Designing a minibinder against phosphopantetheine adenylyltransferase

The target is bacterial phosphopantetheine adenylyltransferase.

Target sequence: MGVIAVYPGTFDPITHGHSDLIQRGARLFDRLIVGVAANPSPSKTPAFSLDERLELARSALNGADNVHIEAFSTLLVDFVERHRAQVIVRGLRAVSDFEYEFQLASMNRQLRADVETVFLTPSEQYSFISSSLVREVAALGGDVTRFVHPNVAEALKRRVQRVP

Starting binder sequence: DFAFAFSLARAWKKRLEEEDDDDEEGEEEFRVVLVSKELTEALVFTFHRRKDKDGNVTVNLYVKFLPSVSALPAELVR

The two are predicted to dock like this:
Amino acid sequence: MGVIAVYPGTFDPITHGHSDLIQRGARLFDRLIVGVAANPSPSKTPAFSLDERLELARSALNGADNVHIEAFSTLLVDFVERHRAQVIVRGLRAVSDFEYEFQLASMNRQLRADVETVFLTPSEQYSFISSSLVREVAALGGDVTRFVHPNVAEALKRRVQRVP
Amino acid sequence: DFAFAFSLARAWKKRLEEEDDDDEEGEEEFRVVLVSKELTEALVFTFHRRKDKDGNVTVNLYVKFLPSVSALPAELVR
């Protein structure tokens, strides 16, 4: 039987860095579920609504038949179990990411010991892109079309214009 | 390159050794898989963490090299 993997994130918004990792994960696993966290942190509200993040992710992702996008509001490990997935996919590009990824993997291990984490390194051309950096550049009037899908760039532009 | 991967695995092992959980003695297994950015090769790091009844923690690290990522799904199914 094939391996089902979950790639979780807030995707606020999805970037070319996310799309690169999703494409790579889709080549490694029989099914890749892109899990969009509805409530990623109690202390922070995402810039885009859940519906907006789902719509943008769907518009940015073209094509592999084995990639599926779904929101979740539960613990990640419960979402993984619900889908009968065996693997959590995370991006990891530098030792500077280690502390956060260690904490996340350690918490998931305490909750469910039978789920594996696979780390993928993004392509060099996308390794510096984060949603927060993209949002900051857009808020300052910068052009983000090199970092995100055109529909995402347009959504960021409209959001900046709406804020008084 | 895998030099970064071994650095990371060493840091991970140290943090698992330092982790003070609530649980009594036991054994756990934790795997970390790093795939090369070219999607060609992978390293599978297996950490076996054991806590004895005196509270002493030992972490053993085992490394498996996959010269082709095509072997990775089979490796993960077990």
């Amino acid at each position: 039987m094939g391996v089902i993997a979950v790639y979780p994130g807030t995707f606020d918004p999805i970037t070319h860095g996310h799309s690169d990792l999703i494409q790579r994960g889709a080549r490694l696993f029989d099914r890749l579920i892109v899990g969009v966290a509805a409530n990623p942190s109690p202390s922070k509200t995402p810039a885009f609504s859940l519906d907006e993040r789902l719509e943008l992710a769907r518009s940015a992702l073209n094509g592999a038949d084995n990639v599926h996008i779904e929101a979740f509001s539960t613990l990640l490990v419960d979402f993984v179990e619900r889908h009968r997935a065996q693997v959590i996919v995370r991006g990891l590009r530098a030792v500077s990411d280690f502390e956060y990824e260690f904490q996340l993997a350690s918490m998931n291990r305490q909750l469910r010991a039978d789920v594996e984490t696979v780390f993928l390194t993004p392509s060099e051309q996308y390794s510096f892109i984060s949603s927060s950096l993209v949002r900051e550049v857009a808020a300052l009037g910068g052009d983000v079309t090199r970092f995100v899908h055109p529909n995402v760039a347009e959504a960021l532009k409209r959001r900046v214009q709406r804020v008084p | 390159d895998f030099a970064f991967a071994f650095s990371l695995a060493r840091a991970w092992k140290k943090r698992l050794e330092e982790e003070d959980d609530d649980d009594e003695e036991g054994e756990e297994e934790f795997r970390v898989v790093l795939v090369s950015k070219e999607l060609t090769e992978a390293l599978v790091f297996t950490f076996h963490r054991r806590k004895d009844k005196d509270g002493n923690v030992t972490v053993n690290l085992y490394v498996k090299f996959l010269p082709s990522v095509s072997a990775l799904p089979a490796e993960l199914v077990r």

All structures and binding effects described here are predicted by computer, and none has been measured.

Problem: What does L76Y, a larger, aromatic side chain in the binder's second helix, do to the starting design?

Solution: The modelled interface deteriorates. Neither design can be placed reliably on the target, so contacts cannot explain the difference. The start remains the running best.

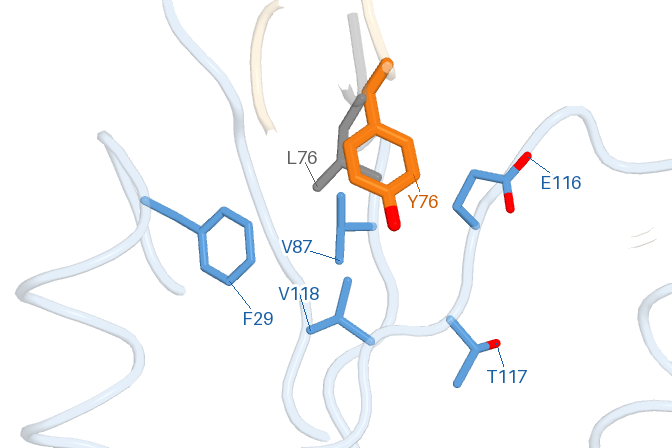
L76Y, with the old side chain in gray, the new one in orange, and target residues including Phe29, Val87 and Val118 in blue. In every panel, a dashed line is a polar contact in that particular model; some don't hold up in repeat predictions, and the text doesn't count them.

Problem: How does F30W, which enlarges an aromatic side chain in the binder's first strand, compare?

Solution: The modelled interface stays about the same, and the change is dropped. The binder's placement is still too uncertain to interpret.

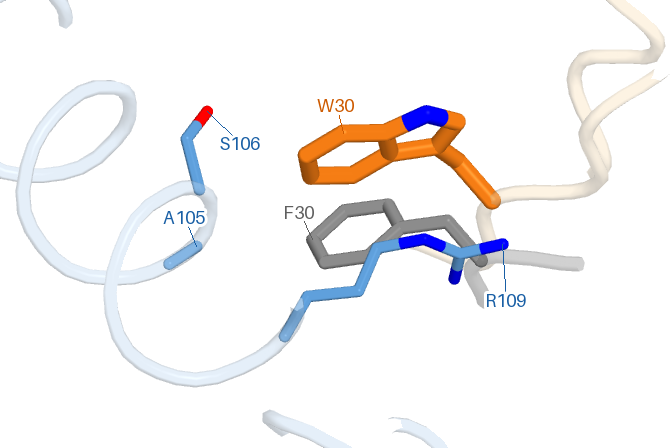
F30W beside target residues Ala105, Ser106 and Arg109.

Problem: P73R replaces a proline in the binder's second helix with a long, positive side chain. What follows?

Solution: The modelled interface improves, and this variant becomes the running best. The proline design had no reliable placement, whereas Arg73 forms a salt bridge with target Asp30 and hydrogen bonds to the backbone of target Arg27 and Leu28. Arginine probably helps by reaching a patch that proline's short ring cannot.

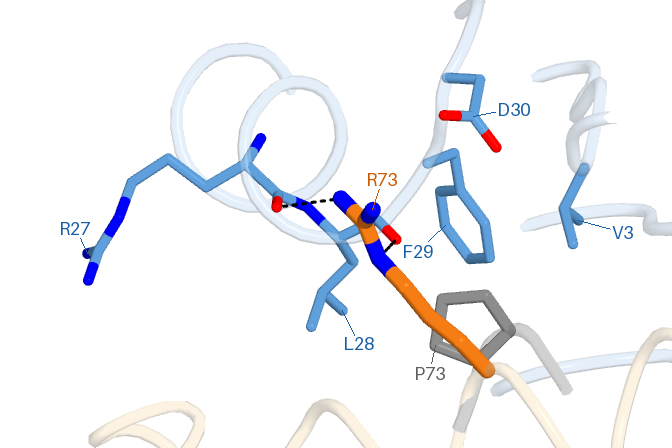
P73R with target residues Val3, Arg27, Leu28, Phe29 and Asp30.

Problem: What happens when L34F puts an aromatic ring in the binder's first strand?

Solution: This change improves the modelled interface and is carried forward. Leu34 only grazes target Phe119, while Phe34 rests against both Leu92 and Phe119 of the target. The broader side chain seems to cover this hydrophobic surface more fully, even though binder Arg15 loses its contact with target Phe98.

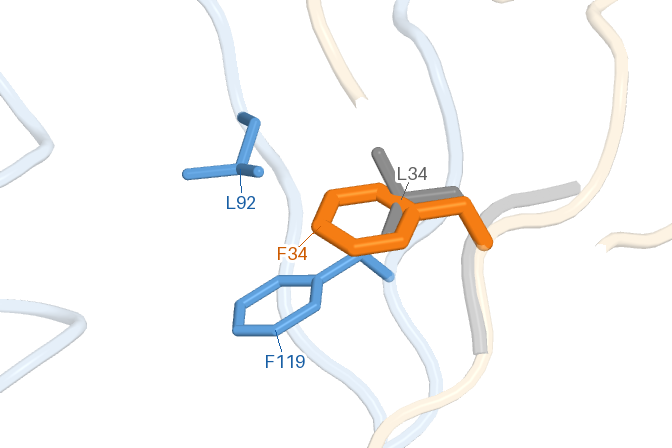
L34F next to target residues Leu92 and Phe119.

Problem: V33I adds a single carbon at the neighboring strand position. How does the variant fare?

Solution: The modelled interface improves, so Ile33 joins the running best. Valine and isoleucine both lie against target Val118 and make backbone hydrogen bonds with target Thr117 and Phe119, pairing the binder's strand with the target's. Elsewhere, binder Arg73 gains contact with target Val3, and binder Leu76 leaves target Val118. Isoleucine may fill the space better while keeping the branched shape that suits strands, but its own contacts reveal no cause.

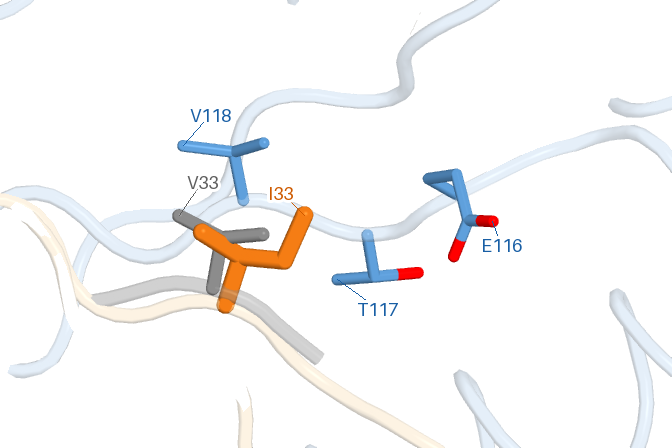
V33I alongside target residues Glu116, Thr117 and Val118.

Problem: What is the effect of L39R, which introduces a positive charge into a binder loop?

Solution: With this change the modelled interface deteriorates, and Leu39 is retained. Leucine nestles against Arg24, Arg27 and Leu28 on a target helix, whereas Arg39 finds no lasting partner, and several contacts shift elsewhere. The carbon stems of the target's arginines can accommodate a hydrophobic neighbor, but their charged tips probably repel another arginine.

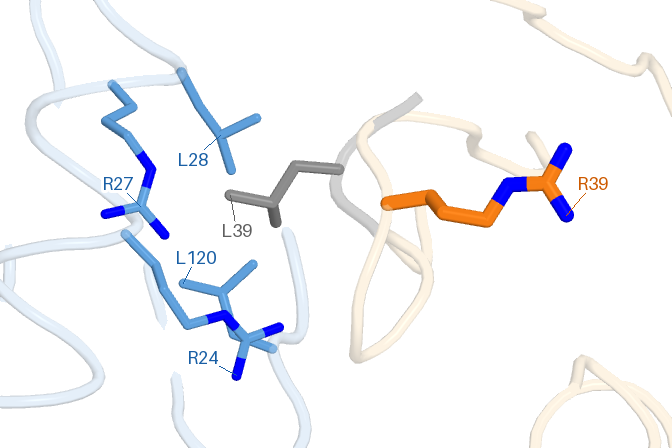
L39R with target residues Arg24, Arg27, Leu28 and Leu120.

Problem: F30L/E75F removes a ring from the binder's first strand and replaces an acid in its second helix with one. What is the net result?

Solution: The modelled interface improves, and both changes enter the running best. Leu30 meets the same target residues as Phe30 did: Phe102, Ala105 and Ser106. Glu75 has no persistent contact, and Phe75 just brushes target Glu116. The binder's first helix also adjusts, with Phe4 moving from target Val95 to Leu92 and Phe98, and Trp12 from target Gln103 to Phe119. Leucine may fit more comfortably, or removing a negative charge near target Glu116 may help, but neither change can be credited alone.

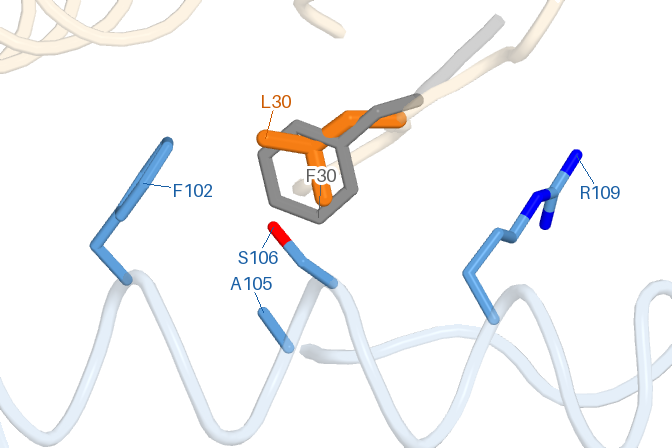
F30L with target residues Phe102, Ala105, Ser106 and Arg109.

Problem: What comes of E28N, which trades an acid for a neutral amide in the binder's first strand?

Solution: The modelled interface is essentially unchanged, so Glu28 stays. Either residue only skims target Gln110, which suggests that this position contributes little.

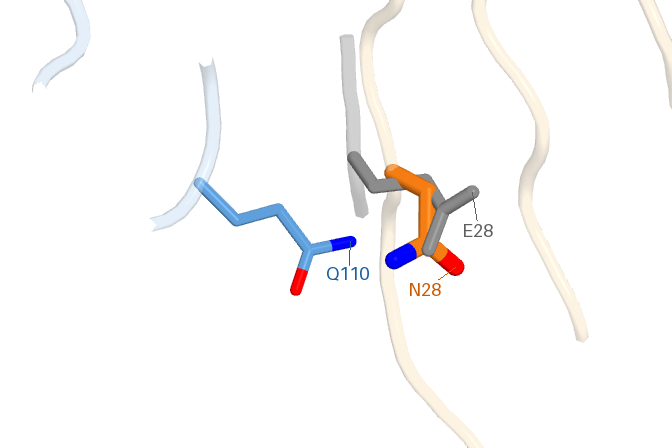
E28N near target residue Gln110.

Problem: W12F puts a smaller aromatic residue in the binder's first helix. How does it compare with the running best?

Solution: The modelled interface deteriorates, and tryptophan is kept. Trp12 spans target Phe102, in a helix, and Phe119, in a strand. Phe12 instead touches target Phe98 and Phe102, both helical, and among other shifts binder Phe4 loses target Leu92 and Phe98. Tryptophan's larger double ring probably fills this aromatic region better.

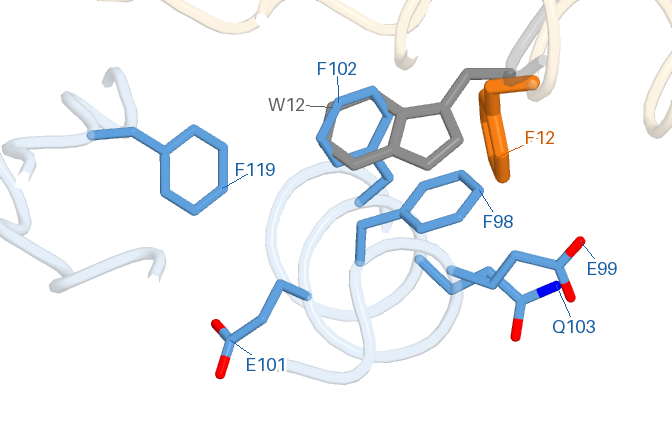
W12F among target residues including Phe98, Phe102 and Phe119.

Problem: What happens if R73P returns proline to the binder's second helix, now that other positions have changed?

Solution: The modelled interface deteriorates sharply, and Arg73 stays. Its contact with target Val3, hydrogen bond to the Leu28 backbone and salt bridge with Asp30 all vanish, and proline offers nothing stable in return. Binder Arg31 and Ile33 also lose their packing against target Arg109 and Glu116, respectively. Besides being short, proline lacks a backbone amide hydrogen and might alter how the helix sits.

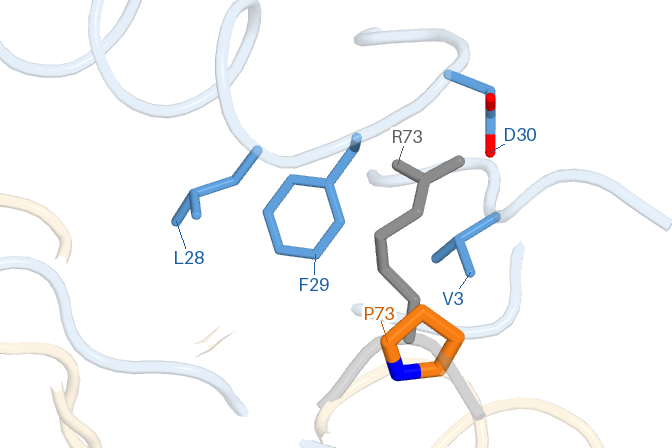
R73P with target residues Val3, Leu28, Phe29 and Asp30.

Problem: How does W12L, hydrophobic but no longer aromatic, fare in the binder's first helix?

Solution: Here the modelled interface deteriorates greatly, and the change is discarded. Like phenylalanine, Leu12 meets target Phe98 and Phe102 but misses Phe119, while binder Phe4 slips from target Leu92 and Phe98 to Val95. The order of tryptophan, then phenylalanine, then leucine suggests that broad aromatic surface matters here.

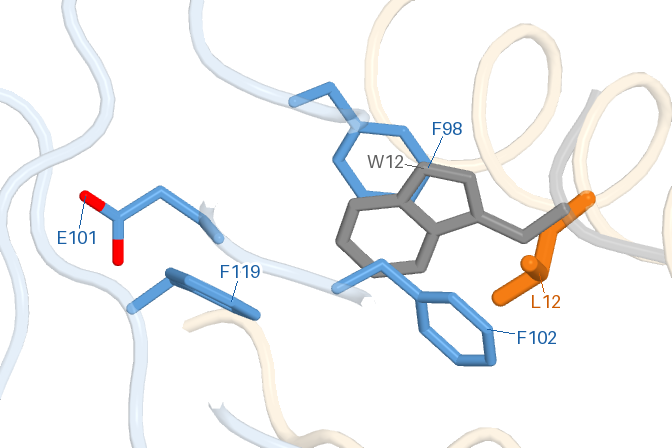
W12L with target residues Phe98, Glu101, Phe102 and Phe119.

Problem: R73L exchanges a charge in the binder's second helix for a hydrophobic side chain. What is the outcome?

Solution: The modelled interface holds about level, and the running best keeps arginine. Leu73 gives up the polar bonds to target Leu28 and Asp30, but retains target Val3 and adds Phe29. The salt bridge thus appears replaceable by hydrophobic contact. Binder Trp12 also loses target Phe119 while gaining Glu99 and Gln103, so reaching Phe119 is unlikely to be tryptophan's whole advantage.

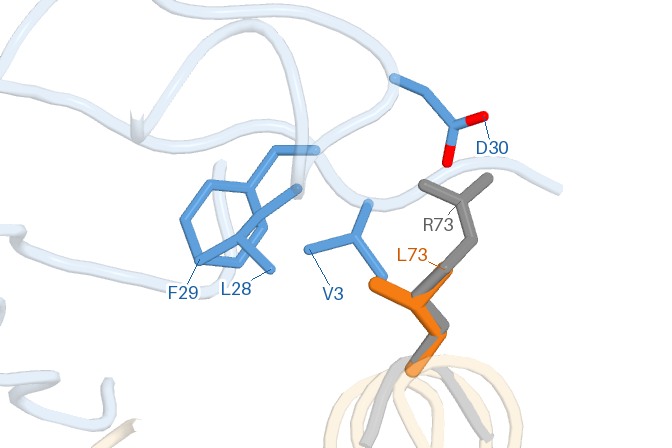
R73L beside target residues Val3, Leu28, Phe29 and Asp30.

Problem: What does R15A do by trimming a side chain in the binder's first helix to a methyl group?

Solution: The modelled interface deteriorates, so Arg15 remains. Arginine forms a salt bridge with target Glu99 and lies along target Phe102, whereas alanine keeps only a faint touch on Phe102. The lost charge pair is the likelier cause, since the R73L variant loses Arg15's contact with that ring at no evident cost.

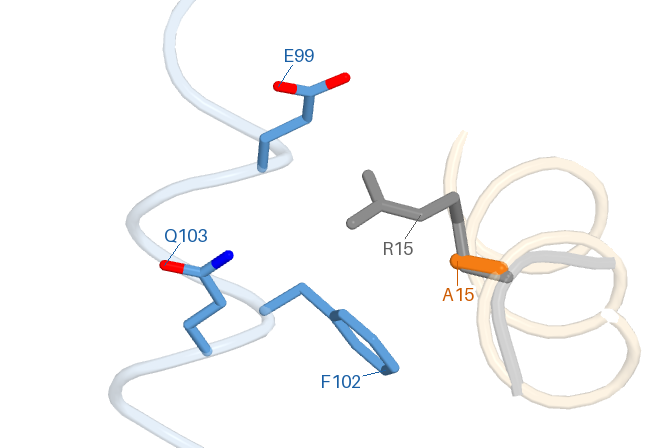
R15A with target residues Glu99, Phe102 and Gln103.

Problem: F34R/R73E adds a positive charge to the binder's first strand and reverses one in its second helix. What results?

Solution: The modelled interface deteriorates severely, and neither change is kept. The binder sits differently on the target. Arg34 pairs with target Glu116, abandoning phenylalanine's place on Leu92 and Phe119, and Glu73 lies against target Phe98 instead of Val3, Leu28 and Asp30. The previous arrangement would put a charge on a hydrophobic patch and an acid beside target Asp30. Either could be unfavorable, and this variant cannot separate them.

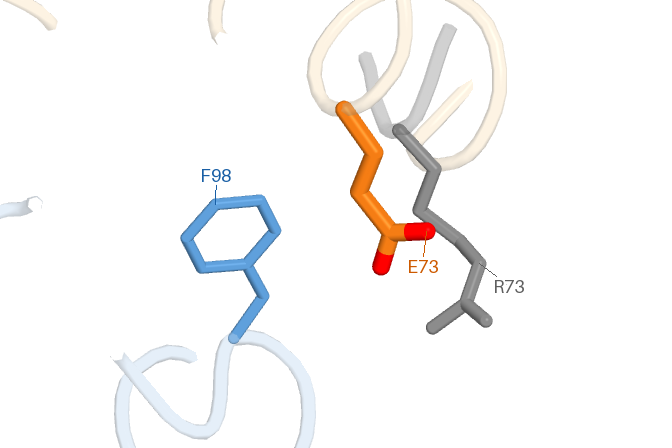
R73E with target residue Phe98, the old binder overlaid on the new pose.

Problem: What about E28T/V77S, which places small polar residues in the binder's first strand and second helix?

Solution: There is little net change in the modelled interface, and the running best stands. Thr28 skims target Gln110 just as glutamate does. Val77 lightly touches target Met1, Gly2 and Val3, and Ser77 still brushes Met1 and Val3. Some contacts of the binder's first helix rearrange, but both changed positions look peripheral.

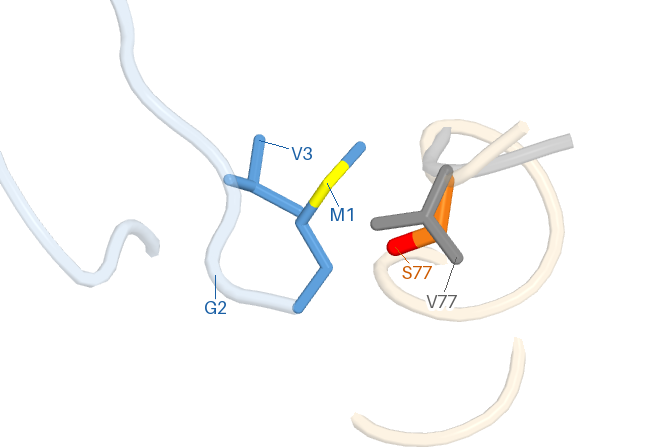
V77S near target residues Met1, Gly2 and Val3.

Problem: How does R73I, with a hydrophobic side chain branching close to the backbone, behave in the binder's second helix?

Solution: The modelled interface fares about the same, so Arg73 is retained. Ile73 keeps the contact with target Val3 without arginine's polar bonds. Arginine, leucine and isoleucine all reach that valine in this background and proline does not, so this contact, or simply avoiding proline, may matter more than positive charge.

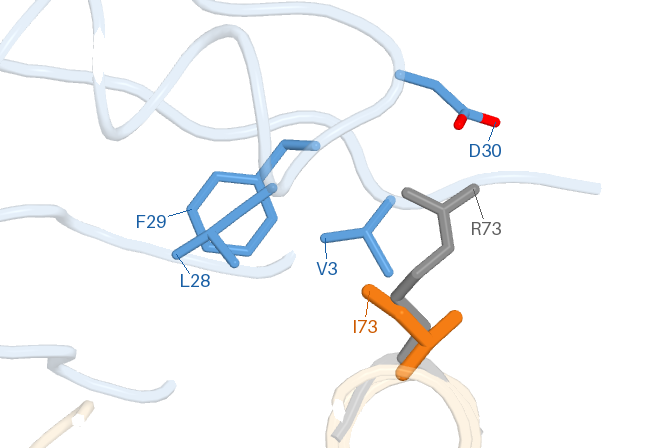
R73I with target residues Val3, Leu28, Phe29 and Asp30.

Problem: V77I lengthens a hydrophobic side chain near the binder's C-terminus. What does it do?

Solution: It leaves the modelled interface about level and is not adopted. Ile77 settles against target Val3, where valine only grazes target Met1, Gly2 and Val3. Closer contact at this edge apparently adds little.

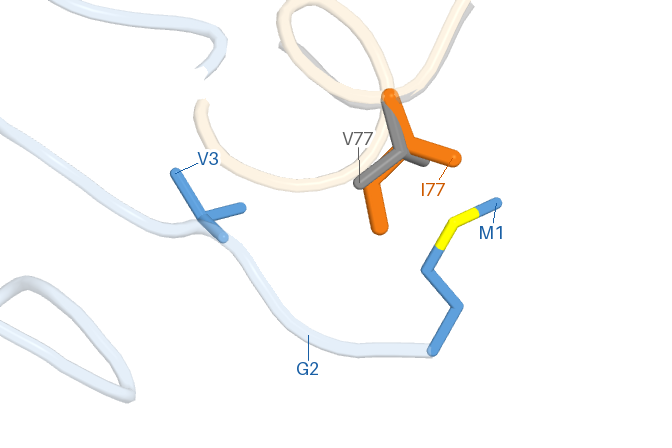
V77I beside target residues Met1, Gly2 and Val3.

The best design overall carries F30L/V33I/L34F/P73R/E75F. Its modelled interface is greatly improved over the start and is predicted with confidence.

Final binder sequence: DFAFAFSLARAWKKRLEEEDDDDEEGEEELRVIFVSKELTEALVFTFHRRKDKDGNVTVNLYVKFLPSVSALRAFLVR

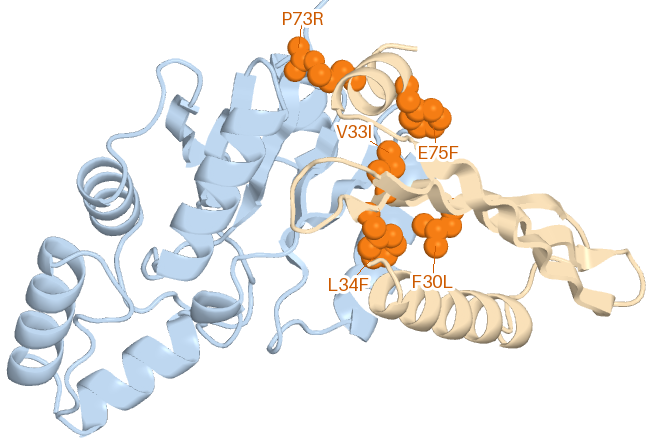
The final complex, with the target in pale blue, the binder in pale orange, and side chains that differ from the start as orange spheres.

The predictions favor a binder strand that pairs with the target's own, through backbone hydrogen bonds from binder Ile33 and Val35 to the target strand bearing Thr117 and Phe119. Along the binder strand they prefer isoleucine at 33, against target Val118, and phenylalanine at 34, against target Leu92 and Phe119. Binder Leu30 meets the target helix around Phe102, though its benefit is seen only together with Phe75. Binder Glu29 and Arg31 add salt bridges to target Arg109 and Glu116, respectively, whose importance is untested.

Around that strand, the predictions favor a large aromatic residue at binder position 12 near target Phe102, arginine at 15 opposite target Glu99, and hydrophobic leucine at 39 against target Arg24, Arg27 and Leu28. At binder position 73 they favor a side chain that reaches target Val3, with arginine, leucine and isoleucine serving about equally. Binder positions 28 and 77 tolerate the substitutions tried. The predictions disfavor proline at 73, smaller residues at 12, alanine at 15, arginine at 39, the pair F34R/R73E and, at least in the starting design, tyrosine at 76.